# Mutating a minibinder against the glycerol-3-phosphate regulon repressor

Our target was the glycerol-3-phosphate regulon repressor from Pseudomonadota.

Target sequence: MKAGDAIVLDAGTTMIELARQITHLPLRVITSDLHIALFLSEFKQIEVTIIGGRIDDSSQSCIGDHGRRLLQTIWPDLAFVSCNGWDLEKGITAPTEEKAALKRDLMANARRRILLADSSKYGAWSLFNIAPLASLTDIVTDAHLPDKTREALETLSPQLIIAD

Starting binder: MSESAILYILAMIYGILAENGPDDEEEVEENIEEIKEAIEEMEENGDEAGKKFLEKFVKKLEERLRKLKKR

A model of the two together, with the target as the first chain:
């Protein structure tokens, strides 16, 4: 049996931009971001589940073990995540252990795990690993990615999408 | 986020909905037209990989639309 309508949205302005584009669609949206959850909750075709827990002041999103336990019980179709840095060797990373752990669990059970990351953050990293790049199914980035980097990424299993 | 990134992502979402999504013919038709416009832009810019990727989702949505019209 196929779920067909469940997506996870990470926190951040990129994810808020995406949320504005799906308001008419009959989706089940799971998110840790307070702004996304409040915004989407006003659209009757969308069922919103907020991943609860302690609010991280800098992102106004929930972190901590409570939300991670919820994520371990669901099987989303798509998970869209962002990161503070991404790199061939270091993978995707985040600046705090709690953010890294939550982002890892946002993706863990999803059929497709999609990184949305701009090229300016390639080769940068923060202290905590979220996941290796090979564990993703898709990477969406932009055309400013250098040709050498693009070629190296194309040898990996994720589908690389250059958007301009 | 660029417009082409948004359209790629919407095509993924439309793909999962095409198999289990709502029965609103007009909404499906609008989504098809939006993706077709993105395909034309990709063709004009020489983005053959992006074009072929979106064409798969258009075909799935068109099949669903035909099923909806038979109801």
């Amino acid at each position: 049996m196929k779920a067909g309508d469940a997506i996870v949205l990470d926190a951040g302005t990129t994810m808020i931009e995406l949320a504005r584009q799906i308001t008419h669609l009959p989706l089940r949206v799971i998110t840790s971001d307070l702004h996304i959850a409040l915004f989407l909750s006003e659209f009757k075709q969308i069922e919103v589940t907020i991943i609860g827990g302690r609010i991280d002041d800098s992102s106004q999103s929930c972190i901590g073990d409570h939300g991670r336990r919820l994520l371990q019980t669901i099987w989303p179709d798509l998970a869209f995540v962002s990161c503070n840095g991404w790199d061939l060797e270091k993978g995707i990373t985040a600046p705090t252990e709690e953010k890294a752990a939550l982002k890892r669990d946002l993706m863990a059970n999803a059929r497709r795990r999609i990184l949305l990351a701009d090229s300016s953050k390639y080769g940068a990293w923060s202290l905590f690993n979220i996941a290796p790049l090979a564990s993703l199914t898709d990477i969406v980035t932009d055309a400013h990615l250098p040709d050498k980097t693009r070629e190296a990424l194309e040898t990996l299993s994720p589908q690389l999408i250059i958007a301009d | 986020m660029s417009e082409s990134a948004i359209l790629y992502i919407l095509a993924m979402i439309y793909g999962i909905l095409a198999e289990n999504g709502p029965d609103d013919e007009e909404e499906v038709e609008e989504n098809i037209e939006e993706i077709k416009e993105a395909i034309e832009e990709m063709e004009e810019n020489g983005d053959e990989a992006g074009k072929k990727f979106l064409e798969k989702f258009v075909k799935k949505l068109e099949e669903r639309l035909r099923k909806l019209k038979k109801r």

Every structure and binding effect here came from computational prediction, so take them as presumably sensible guesses, not measurements.

## Helix 1 and its neighbors

Step 1 made Y8L, I9Y and I13E in the binder, and I'd call the trio a predicted loser for binding. In the parent sequence, these helix 1 residues met hydrophobic target side chains: Y8 lay on I161, I9 on L18, F80 and L116, and I13 on L27 and F80. The variant could not be placed reliably. I suspect the charge at position 13, though any of the three could have contributed.

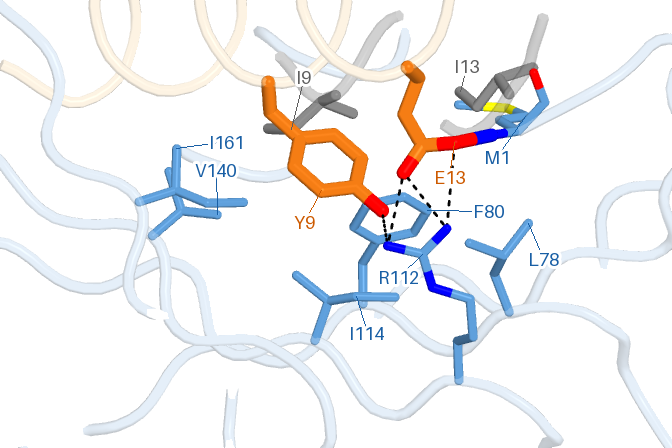
I9Y and I13E with target L78, F80 and I114; old side chains are gray, new ones orange and target residues blue. Throughout, dashed lines are the polar contacts of just the one model drawn; some don't hold up in repeat predictions, and the text doesn't count them.

Step 2 installed E27S, and the prediction was a roughly equivalent binder. This helix 2 glutamate had only grazed target P26 and Q45, and serine made no lasting contact, so there was apparently little to lose. The parent sequence stayed.

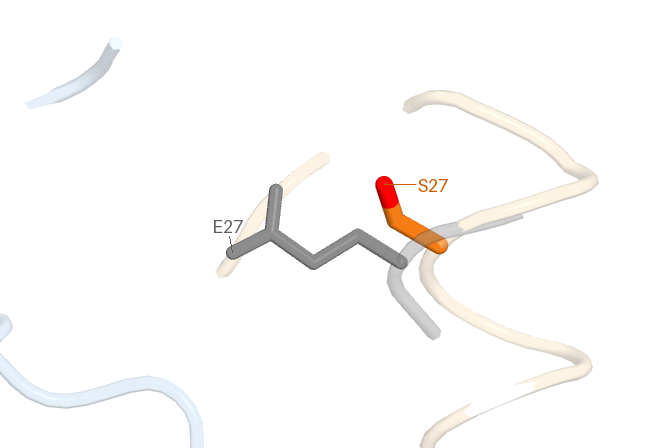
E27S, with the old binder laid onto the new pose and no target residue near enough to draw.

In step 3, N20L was predicted to weaken binding. The binder's N20 had rested against G4 in a target loop, and with leucine no dependable pose emerged. A polar amide may suit that loop's backbone better than a hydrocarbon does.

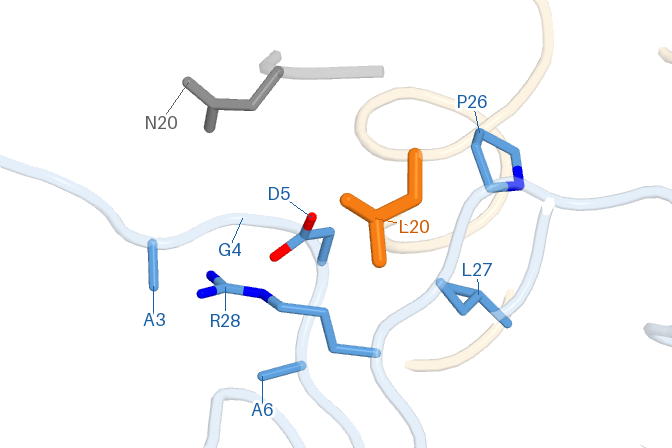
N20L laid onto the parent's pose, near target A3, G4 and D5.

Step 4 combined L17V, E19Y and F53Y, and modeling suggested that the binder lost affinity. Its L17 had covered target D5, L25, P26 and L27, while its E19 and F53 hardly engaged. Valine may have been too short, but the uncertain complex left that a guess.

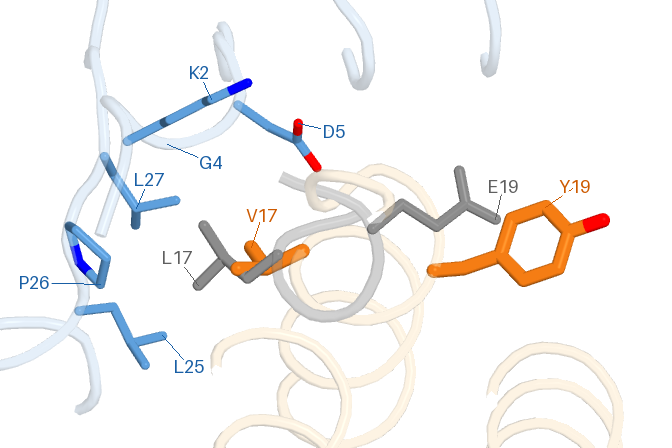
L17V and E19Y with target D5, L25, P26 and L27.

Step 5 brought S4A, E19R and N31S, which on this prediction would make binding weaker. The binder's S4 had hydrogen-bonded to the backbone of target D164, and the other two positions had little contact. Alanine lacks the hydroxyl for that bond, but without a trustworthy pose I couldn't assign blame.

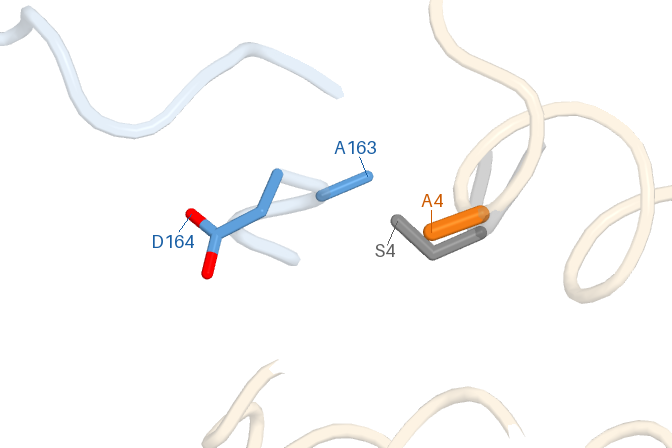
S4A beside target A163 and D164.

Step 6 tried S2K, I9Y and E19W, a set I'd expect to lose out on binding. Only the binder's I9 had been well engaged, against target L18, F80 and L116. The variant's placement was unresolved, but tyrosine may have been too bulky for that hydrophobic patch.

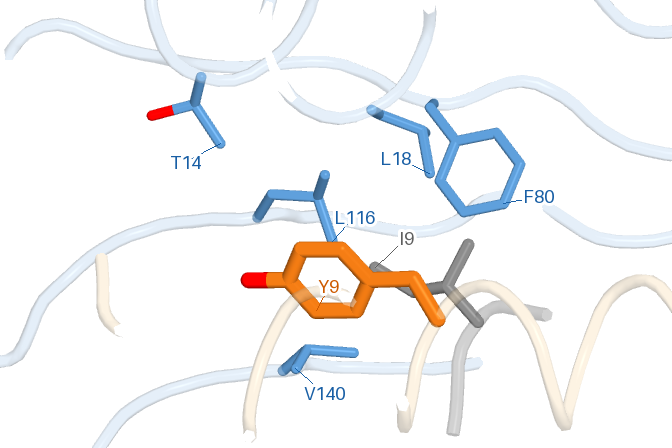
I9Y with target L18, F80 and L116.

With I13D installed in step 7, we had a predicted inferior binder. This mutation came alone, replacing the isoleucine that lay against target L27 and F80, and no convincing complex formed. Burying a carboxylate among hydrocarbons strips away its water without supplying a partner, which probably explained the loss.

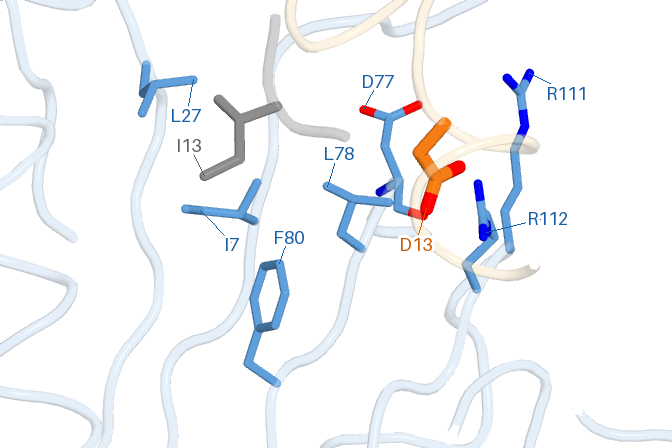
I13D laid onto the parent's pose, with target I7, L27, L78 and F80.

## The two ends of helix 1

In step 8, A5M, I16M and A49T were predicted to strengthen binding. The binder's A5 had scarcely reached target V140 and A163, whereas methionine packed against both and T141. At binder position 16, methionine kept the contacts with target G4, D5, D77 and L78 and added I7. Position 49 made no steady contact either way, and the binder's M1 lost a backbone hydrogen bond to target E17. Longer reach plausibly helped, though neither methionine was tested alone. All three mutations entered the parent sequence.

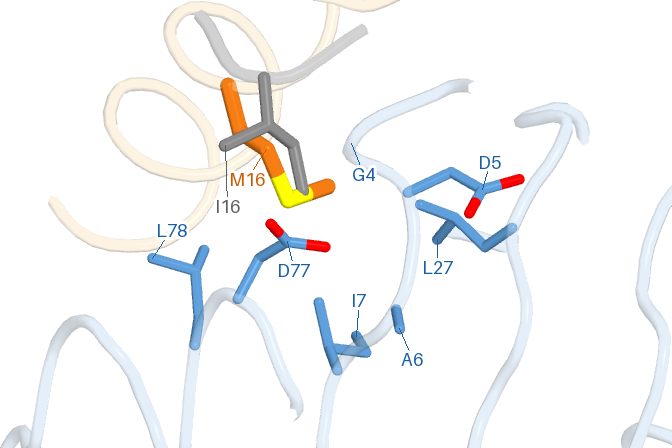
I16M with target G4, D5, I7, D77 and L78.

Upon M5Y, I13M and F53S in step 9, modeled affinity fell. The binder gave up the M5 that lay along target V140, T141 and A163 and the I13 that met target L27 and F80, and its position became uncertain. The replacements may have fitted poorly. Its F53, in helix 3, had no stable target contact but could have supported the fold.

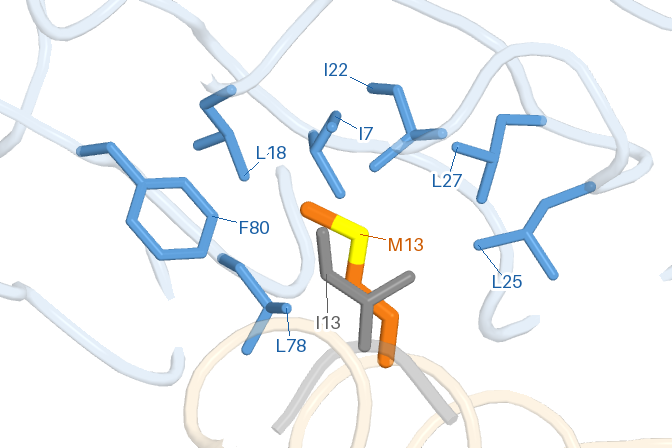
I13M with target I7, L18, L27 and F80.

Step 10 was L17R alone, which on this prediction would make binding much stronger. Leucine had leaned on target D5, L25 and L27. Arginine instead hydrogen-bonded to the backbone of target P26, despite the nearby positive charge of target K2. Elsewhere, the binder's M1 gained contacts with target E17 and L18, while its Y8, L10 and M12 lost some packing. I inferred that a long hydrogen-bond donor suited this loop, and R17 was carried forward.

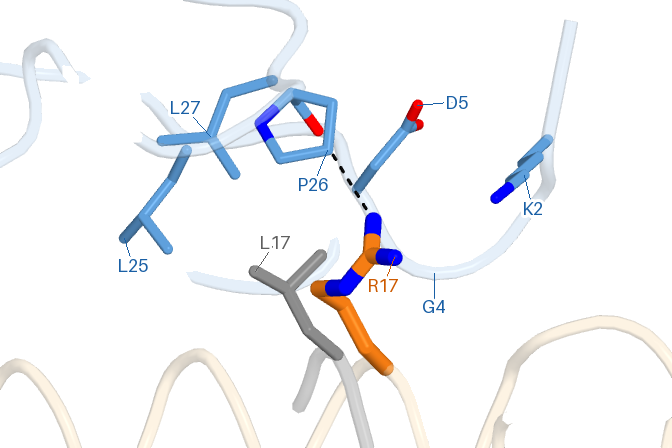
L17R with target K2, D5, P26 and L27.

## The middle of the interface and its rim

Step 11 introduced L10Y, M16E and T49V, and I'd call that a heavy loser for predicted binding. The binder's M16 had rested on target L78 and R112, its T49 by now hydrogen-bonded to the backbone of target I162, and its L10 made only glancing contact. No reliable pose remained. Valine cannot make threonine's side-chain bond, and glutamate may have been repelled by target D77.

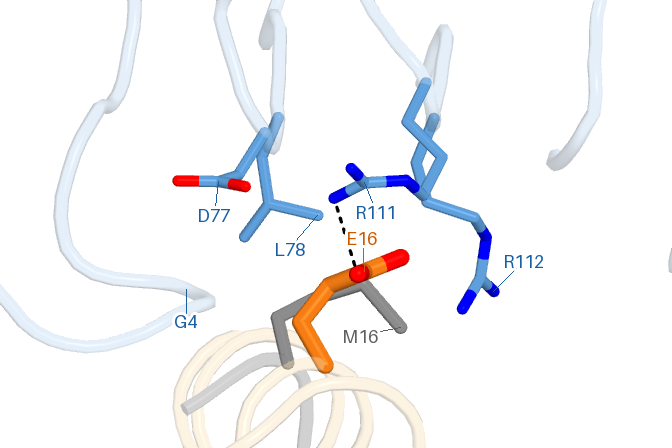
M16E with target D77, L78, R111 and R112.

With S4Q, I13Q and T49A in step 12, the binder was expected to prove far inferior. Its S4 had sat against target A163 and D164, and its I13 loosely faced the hydrophobic patch around target F80. The variant found no clear placement. A polar group in that patch, or the missing T49 hydroxyl, could have been responsible.

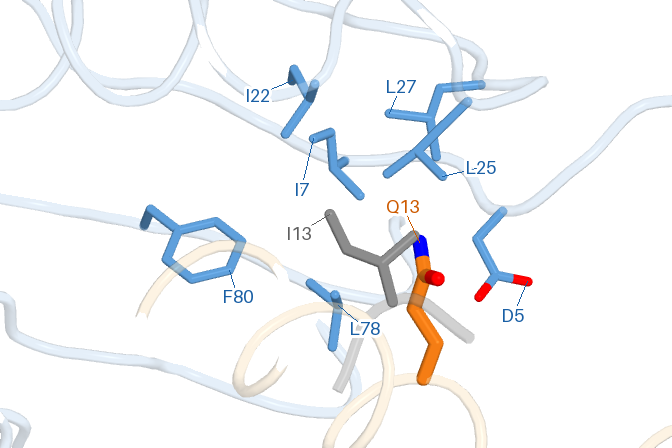
I13Q with target I7, L27, L78 and F80.

In step 13, M16L alone was predicted to weaken binding sharply. Leucine kept target L78 but traded R112 for D77. The binder's N20 lost its hydrogen bond to target D77 and its contact with R111, and the binder's E27 lost a salt bridge to target K2. New contacts at binder positions 5, 10 and 14 evidently didn't compensate. Both side chains are hydrophobic, so methionine's flexible, unbranched shape seemed to matter.

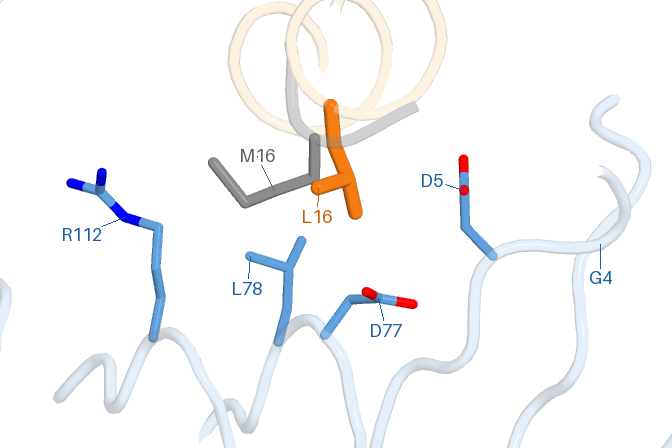
M16L with target D77, L78 and R112.

Step 14 joined S2Y and G21M to M16L, and modeling suggested a large loss of affinity. The binder's S2 and G21, both in loops, had only brushed the target, and the new complex was too uncertain to read. Given step 13, the leucine may have been enough to explain it.

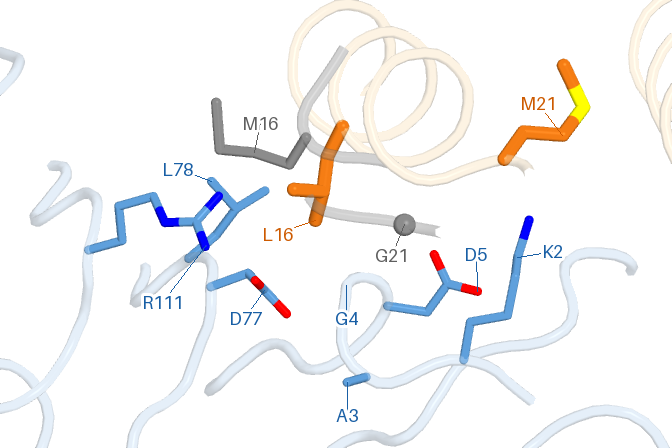
M16L and G21M with target A3, G4, D77 and L78.

## Helix 2 and the flanks of helix 1

Step 15 made E3Y, G21A and E27G, which by our calculation would make binding stronger. None of the new residues held a steady target contact, and the salt bridge from binder E27 to target K2 disappeared. The pose shifted, however: the binder's M1 left target E17 and L18 for L116, and its M5 gained target L116 and A117. The benefit seemed indirect, and the contacts didn't reveal which mutation caused it. This became the parent sequence.

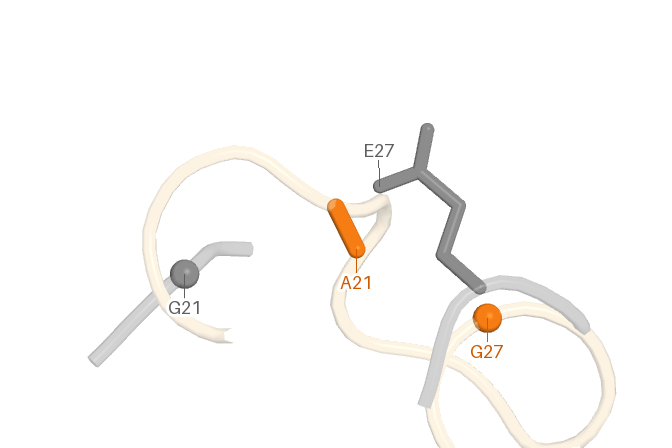
G21A and E27G, with the old binder laid onto the new pose and no target residue within drawing range.

Step 16 tested Y8F, E37D and A38D, which I'd rate a loser for predicted binding by a wide margin. At binder position 8, phenylalanine kept target I161 and exchanged A163 for V140. On helix 2, position 37 let go of target H24 while the new D38 hydrogen-bonded to it. The binder's I13 and R17 both lost packing against target L27, and its E34 lost a backbone hydrogen bond to target H24. Those losses presumably outweighed the new bond.

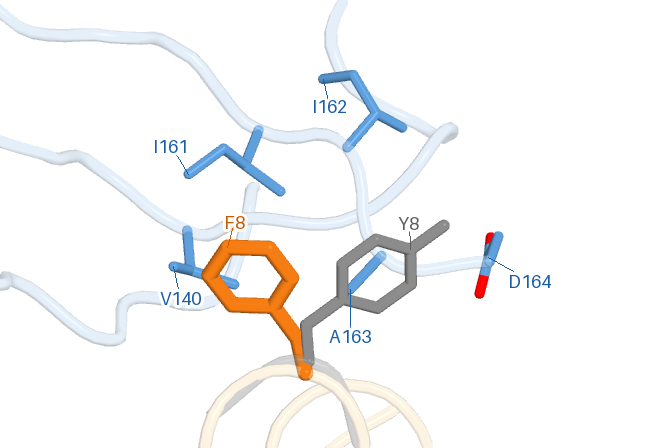
Y8F with target V140, I161 and A163.

With M12G, Y14L and E34Q in step 17, the prediction was a much poorer binder. Its M12 had covered target I114, D138 and I161, while its Y14 and E34 each hydrogen-bonded to target H24 and touched L25. The variant had no credible pose. Glycine removed a side chain and leucine removed hydrogen-bonding ability, so both flanks of helix 1 may have suffered.

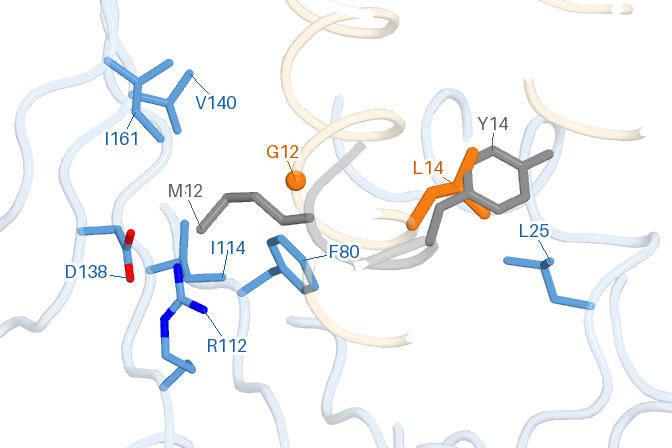
M12G and Y14L with target L25, I114, D138 and I161.

## The N-terminal turns of helix 1

In step 18, S4K, I9G and D47A were predicted to strengthen binding. The binder's K4 kept the contact with target A163 and added D164, which its A47 also grazed. Glycine gave up most of isoleucine's packing, only skimming target L18 and F80. Meanwhile, the binder's Y3 gained packing and a hydrogen bond with target Q21, and its Y8 moved from target A163 to V140, although its E34 lost contacts. Less bulk at position 9 may have let the helix settle differently, consistent with the tyrosine results, but no mutation was isolated. All three joined the parent sequence.

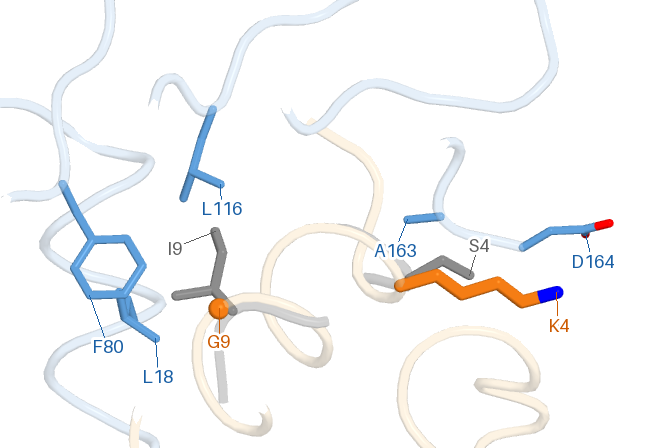
I9G and S4K with target L18, F80, A163 and D164.

Upon K4M, M5R and I13L in step 19, modeled affinity dropped steeply. Binder position 4 kept its contacts. Arginine at position 5 formed salt bridges with target D118 and D142 but lost L116 and A163. Leucine at position 13 retained only target L27, giving up I7, L18 and F80, and the binder's M1 and Y3 also lost contacts. The salt bridges apparently couldn't repay the lost hydrophobic packing.

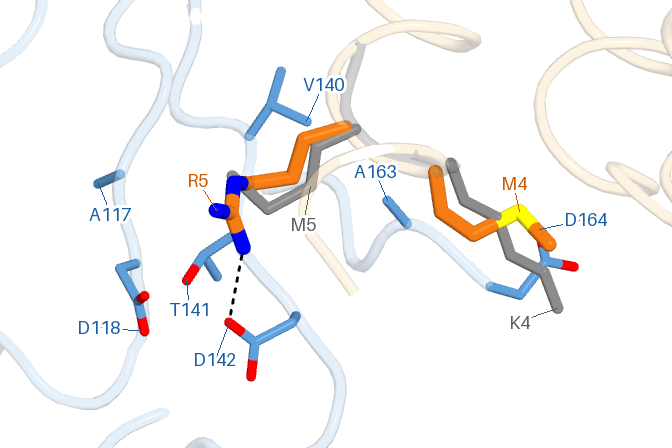
M5R and K4M with target D118, V140, D142 and D164.

## The whole interface

The best design came from step 18 and was predicted to bind far better than the start. It carried E3Y, S4K, A5M, I9G, I16M, L17R, G21A, E27G, D47A and A49T.

Final binder: MSYKMILYGLAMIYGMRAENAPDDEEGVEENIEEIKEAIEEMEENGAETGKKFLEKFVKKLEERLRKLKKR

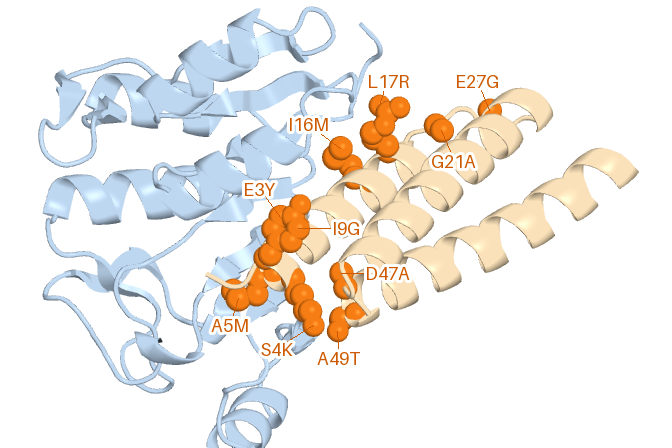
The final complex, with the target pale blue, the binder pale orange and side chains that differ from the start as orange spheres.

So what did this target want? The predictions favored a hydrophobic face on binder helix 1. That meant methionine at position 5 against target L116, V140 and A163, isoleucine at 13 against target I7, L18, L27 and F80, and methionine at 16 beside target L78. The binder's M1, Y8 and M12 extended that face, and glycine was accommodated at 9.

Around it, they favored polar anchors. The best supported was arginine at binder position 17, which bonded to the backbone of target P26 and finally formed a salt bridge with target D5. The binder's N20 also hydrogen-bonded to D5, its Y3 and Y14 to target Q21 and H24 respectively, and its T49 to the backbone of target I162 and D164.

Single mutations argued against aspartate at binder position 13 and leucine at 16 or 20. Combined mutations argued, less directly, against tyrosine at 9, other replacements at 13, and giving up M5, M12 or Y14. Overall, the predictions favored adding polar contacts where the central hydrophobic fit could be kept.